# A minibinder against a cysteine methyltransferase

The target is a cysteine methyltransferase from Armatimonadota.

Target sequence: MGVKEDIFAVVRTIPRGMVLSYGQVAEMLPTGPMPARIVGQIMAQSPPDVPWQRVVARDGTLAIAKRSPAMAAQQRQLLESEGVTFDPAGRVNMDRHCWQTGGFVGGLFDDE

Starting binder: MSLAEIAKEFLEAIEEAFKKMLEGGNKEEILKAVKKEADKNPELKRLYRKFEKAYDHLLNMEKEIAKGLAPLVVKRMAFILKKIVKKQ

Backbone model:
């Protein structure tokens, strides 16, 4: 199974109404961490069944806005339909919506 | 028995543990079986503690989420075990 499939498998585990950062997804990969930018590049190829909307920048920014304001609007719509809230700057309220348990599991093996 | 064989049996016990967890098996019995394999080598004892924490977190998740994460944890532990065996 390749890195792309591993990324999609991680993203599929993110619960509705929760998000992870690109860096957190990278930390959950079996081979160890990789640059968060690479995760973002691969996410652009997400099949329809992967909840790509649940991956955001560490600060809650919808990073896809730099390439496509239309896709950022779609991402926000999908996240809001899941109960995700945004601050006035347009960032996800990470204190509320960051998936802490998933991030903790991913980090258990960081020193291995 | 070689470290490689011990590590392989430990990994297989971990895979079986997550399968039994998802089937609703008894936690004490499941963890005991994994610990038995881990006790064969100090590096595995150390890694067992991380496995146990991962097990507890997955047990507290919704079953479909845990079912998706368990293979990723196993794959990560397999990678770490390869490094441990290679050092020997």

All complexes here are modelled, and all binding outcomes are predicted rather than measured.

## Charged contacts on helices 3 and 4

The first substitution, p.Arg76Ser, replaces a helix 4 arginine that hydrogen-bonds to the target's Glu27 backbone and rests against its Pro30 and Phe109. With it applied, predicted binding is reduced. The complex cannot be modelled reliably, but serine is probably too short to reach that backbone. The starting binder remains the reference, the best design so far.

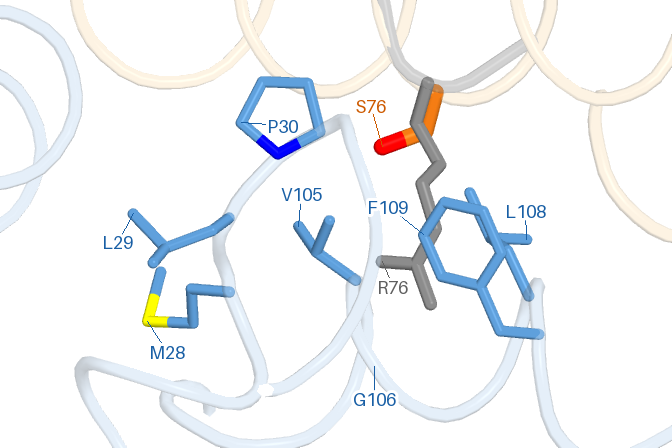
p.Arg76Ser near target Pro30 and Phe109, with the old side chain gray, the new one orange and target residues blue. Dashes in these pictures mark polar contacts in a single prediction; the text counts only contacts that most of the models share.

On helix 3, p.Arg46Tyr + p.Lys50Tyr replaces two salt-bridge partners of target Glu112; the lysine also pairs with target Asp111 and touches Phe109. Introduced together, they impair predicted binding. No dependable pose emerges, though neutral tyrosines plausibly suit this acidic tail less well.

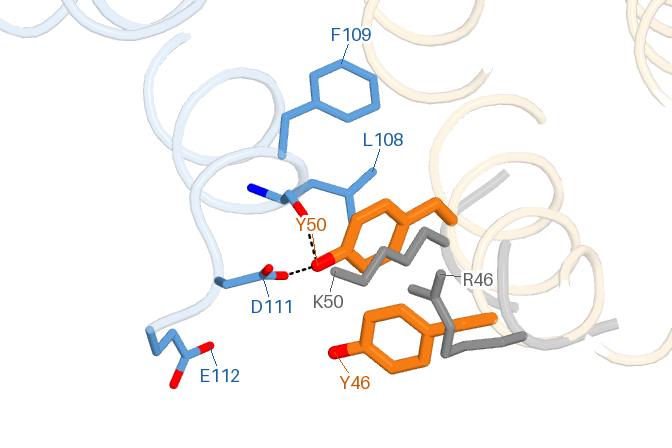
p.Arg46Tyr + p.Lys50Tyr beside target Phe109, Asp111 and Glu112.

In p.Lys75Trp + p.Phe79Thr, the outgoing lysine pairs with target Asp6 and touches Pro30, while the phenylalanine meets target Thr31. The design is expected to bind less tightly. Its placement is uncertain; losing either the charge or the ring could be responsible.

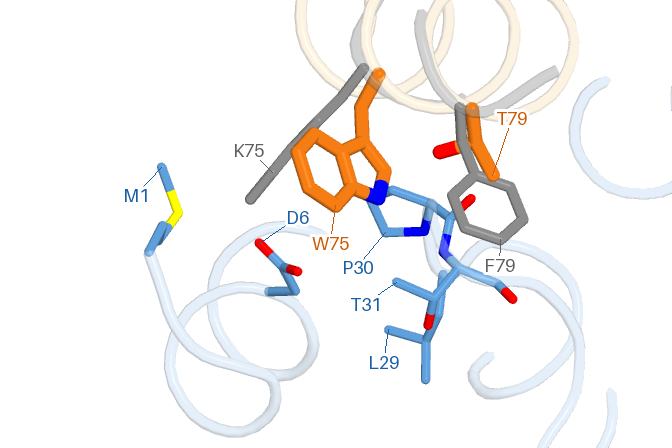
p.Lys75Trp + p.Phe79Thr, laid onto the reference pose, near target Asp6, Pro30 and Thr31.

## Helix 4 and the loop before it

The pair p.Met61Ala + p.Leu69Phe alters two neighbours of target Trp99, which also touch target Thr101 and Thr13, respectively. It leaves a weaker predicted binder. With no trustworthy pose, the effects of shrinking one side chain and enlarging the other remain unexplained.

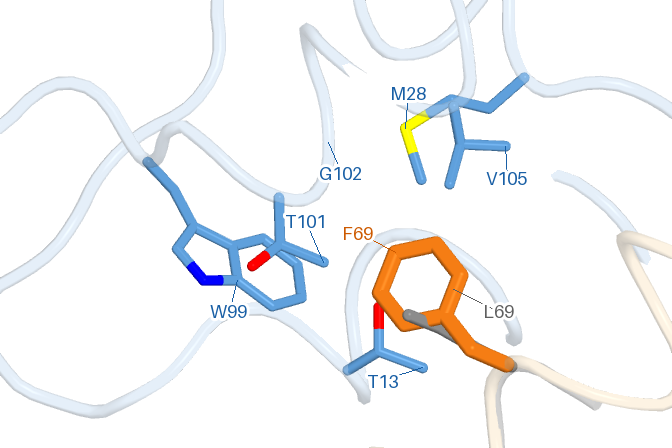
p.Leu69Phe among target Thr13, Met28 and Trp99.

Next, p.Arg76Lys + p.Phe79Tyr changes the arginine bonded to target Glu27 and the ring against target Thr31. Predicted affinity comes out ahead, and this design becomes the reference. Binder Lys76 hydrogen-bonds to the backbones of both target Glu27 and Leu29, while Tyr79 spreads across target Pro30, Thr31 and Gly32. A fuller grip on this loop likely helps, though neither substitution is tested alone.

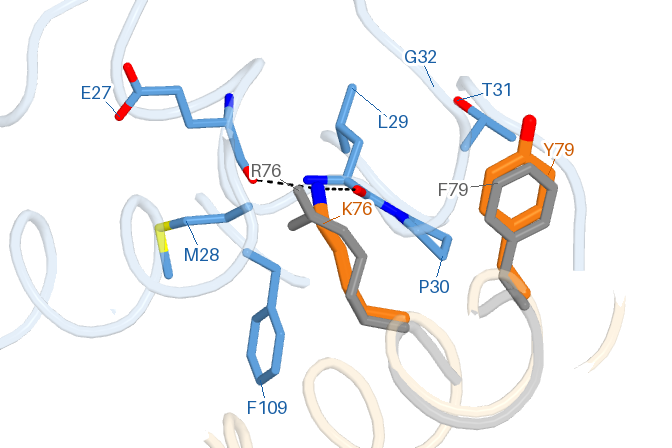
p.Arg76Lys + p.Phe79Tyr along target Glu27 to Gly32.

The design p.Leu72Gln + p.Tyr79Met replaces that tyrosine and a leucine lying against target Ala9 and Val10. With both applied, predicted binding is greatly reduced. The pose is unresolved, but a polar amide may suit the nonpolar patch poorly, and methionine lacks a flat ring to cover the loop.

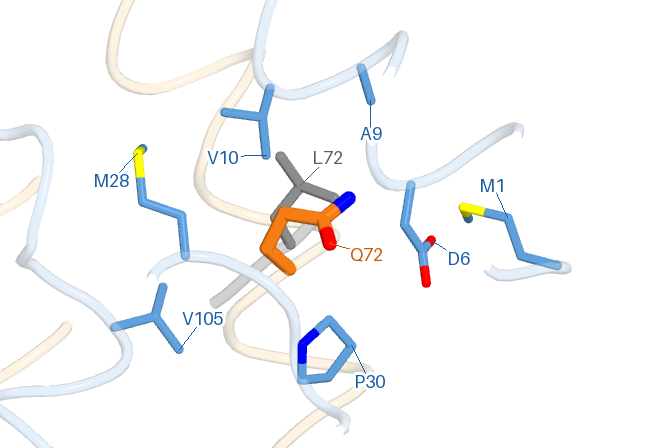
p.Leu72Gln near target Ala9, Val10 and Met28.

In the binder's loop, p.Met61Ile replaces the methionine touching target Trp99 and Thr101. On its own, it impairs predicted binding. Ile61 keeps only Thr101; binder His57 and Leu58 lose target Val105, while binder Lys53 gains target Phe104. A branched side chain may fit this loop less comfortably.

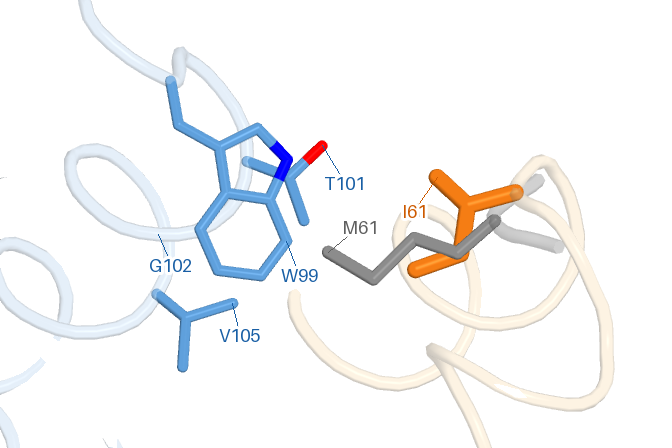
p.Met61Ile beside target Trp99, Thr101 and Val105.

The substitution p.Leu69Ile reshapes a leucine that, in the current reference, touches target Met28. The binder is expected to hold less tightly. Ile69 meets target Thr13 and Trp99 instead, suggesting that shape matters here as well as hydrophobicity.

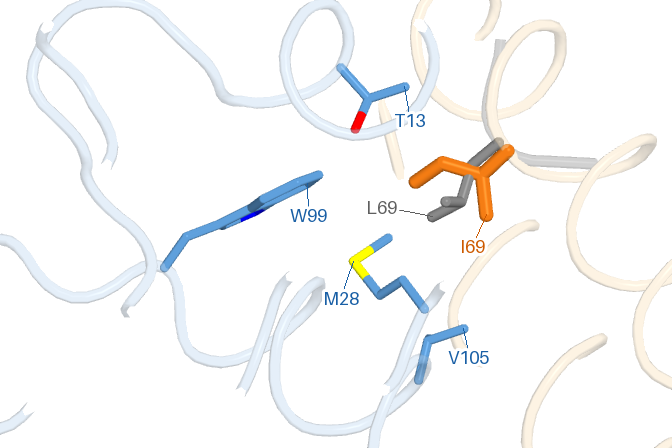
p.Leu69Ile among target Thr13, Met28 and Trp99.

In p.Ile65Phe + p.Leu69Ile, the same change accompanies replacement of the isoleucine against target Pro15 and Trp99. The result is a weaker predicted binder. Ile69 again trades target Met28 for Thr13 and Trp99, Phe65 keeps only Pro15, and binder Tyr79 loses target Gly32. The larger ring apparently fails to compensate for Ile69.

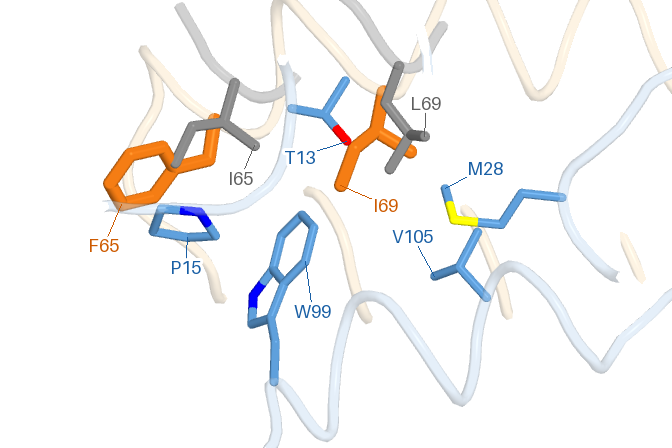
p.Ile65Phe + p.Leu69Ile near target Thr13, Pro15 and Trp99.

The pair p.Met61Phe + p.Lys75Trp puts aromatics in place of the methionine on target Trp99 and Thr101 and the lysine paired with target Asp6. Predicted affinity falls far behind the reference. Contacts cannot be assigned, but tryptophan cannot form a salt bridge, a possible cost in both designs containing Trp75.

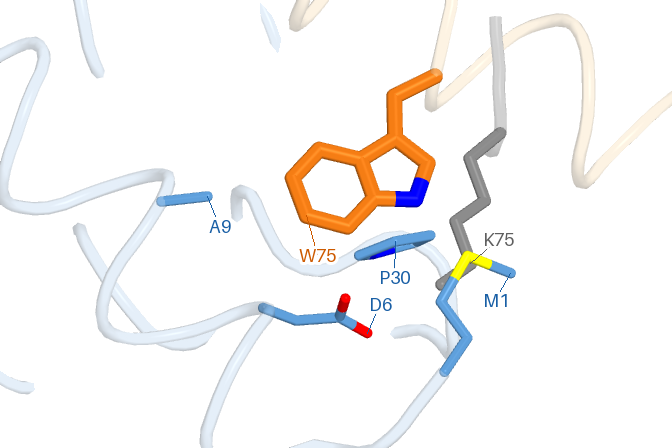
p.Lys75Trp beside target Asp6 and Pro30.

## Packing along both helices

The design p.Leu58Ala + p.Tyr79Lys changes a leucine on target Val105 and the tyrosine covering target Pro30 to Gly32. With these applied, expected binding is sharply reduced. No clear binding arrangement is found; both changes plausibly remove useful packing surface.

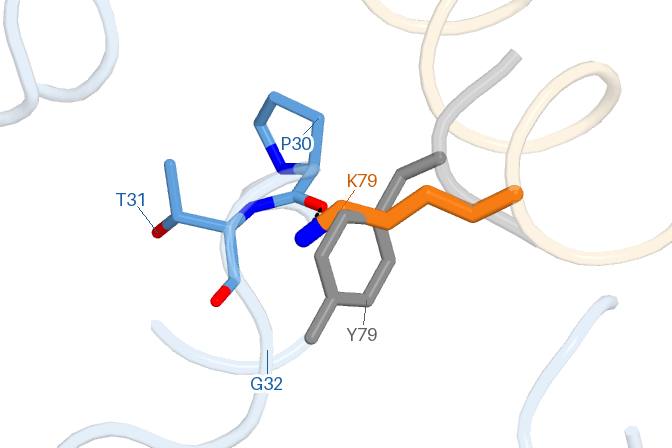
p.Tyr79Lys beside target Pro30, Thr31 and Gly32.

In p.Leu72His + p.Val73Ala, the outgoing leucine touches target Ala9 and Val10, and the valine touches target Phe109. Together the substitutions severely impair predicted binding. The model settles on no reliable pose. Polarity at position 72 is again a suspect, although the smaller alanine may contribute.

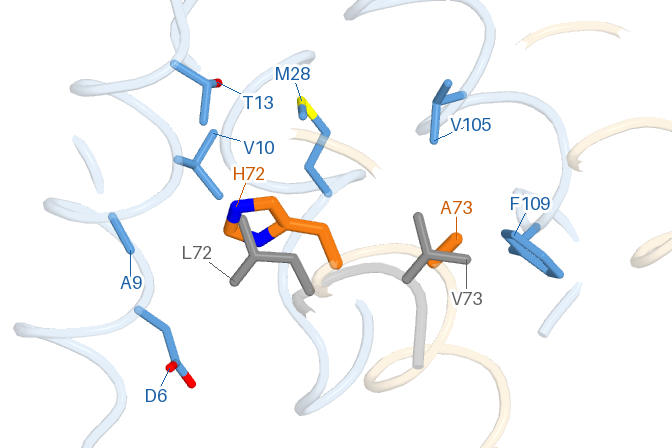
p.Leu72His + p.Val73Ala near target Ala9, Val10 and Phe109.

The pair p.Met61Glu + p.Leu72Ile replaces that same leucine and the methionine on target Trp99 and Thr101. The design is expected to bind more tightly and becomes the reference. Glu61 hydrogen-bonds to target Thr101, and Ile72 nestles against target Val10, Thr13 and Met28; either could supply the gain. Binder Lys53 gains target Phe104, while binder Tyr79 loses target Gly32. Binder His57 and Leu58 release target Val105, as with p.Met61Ile, so that loss alone need not be decisive.

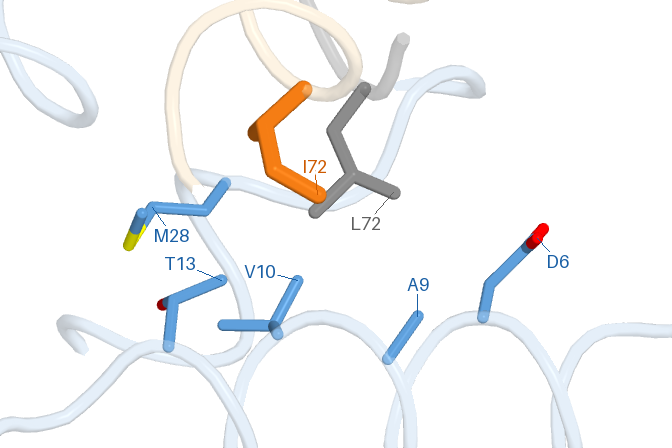
p.Leu72Ile among target Val10, Thr13 and Met28.

The substitution p.Lys76Phe removes the amine bonded to the target's Glu27 and Leu29 backbones. It leaves a much weaker predicted binder. The ring contacts target Met28, Leu29, Pro30 and Phe109 but donates no hydrogen bond. Together with the serine result, this suggests that position 76 needs a long, positively charged donor.

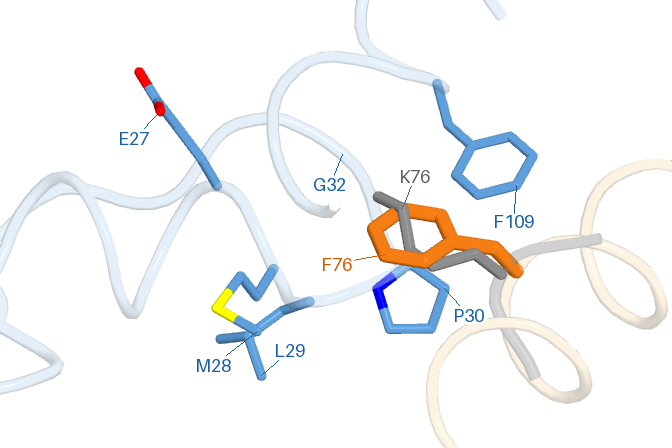
p.Lys76Phe near target Glu27, Leu29, Pro30 and Phe109.

## Helix 3 opposite target Phe104

The design p.Ala38Gly + p.His57Phe changes a helix 2 alanine with no persistent target contact and a histidine against target Phe104. Predicted affinity comes out behind. Phe57 touches target Thr101 and Phe104, and binder Leu69 gains target Thr13, but binder Lys53 loses Phe104. The ring may crowd its neighbour, or glycine, still without lasting contacts, may loosen its helix.

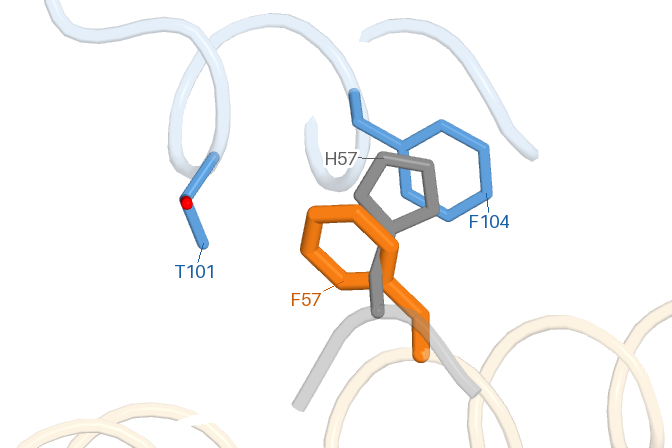
p.His57Phe beside target Thr101 and Phe104.

The single substitution p.His57Val replaces the same histidine on target Phe104. With it applied, predicted binding is greatly enhanced, and it joins the reference. Val57 touches target Thr101 and Phe104, while binder Tyr79 regains target Gly32 and hydrogen-bonds to its backbone. Phenylalanine at position 57 has the same partners, so compact valine may simply let the whole binder seat better.

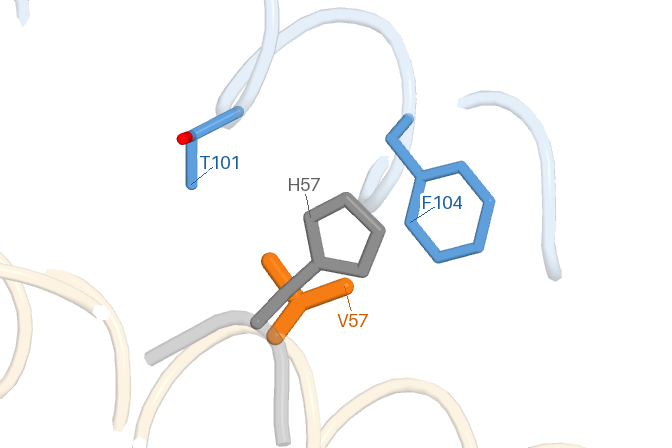
p.His57Val beside target Thr101 and Phe104.

## What this target wants from a binder

The best design carries p.His57Val + p.Met61Glu + p.Leu72Ile + p.Arg76Lys + p.Phe79Tyr. Its interface is confidently modelled, and it is predicted to bind far better than the starting binder.

Final sequence: MSLAEIAKEFLEAIEEAFKKMLEGGNKEEILKAVKKEADKNPELKRLYRKFEKAYDVLLNEEKEIAKGLAPIVVKKMAYILKKIVKKQ

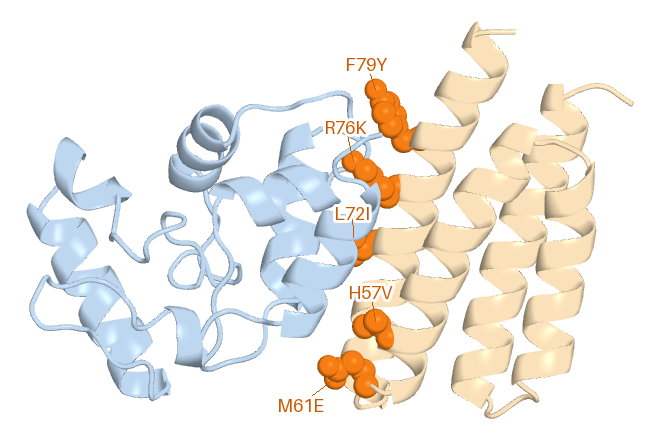
The final complex, with the target pale blue, the binder pale orange and substituted side chains as orange spheres.

At the target's Glu27 to Gly32 stretch, the predictions favor a long hydrogen-bond donor at binder position 76 and an aromatic at 79, best met by lysine with tyrosine. They favor compact valine at 57, against target Thr101 and Phe104, and glutamate at 61 together with nonpolar isoleucine at 72. They support keeping binder Ile65 and Leu69, along with positive charges at 46 and 50 for the target's acidic tail and at 75 for its Asp6.

Single substitutions argue against serine or phenylalanine at 76 and isoleucine at 61 or 69. Less certainly, since the evidence comes from pairs, the predictions disfavor removing the salt bridges, placing polar residues at 72, or giving up the ring at 79.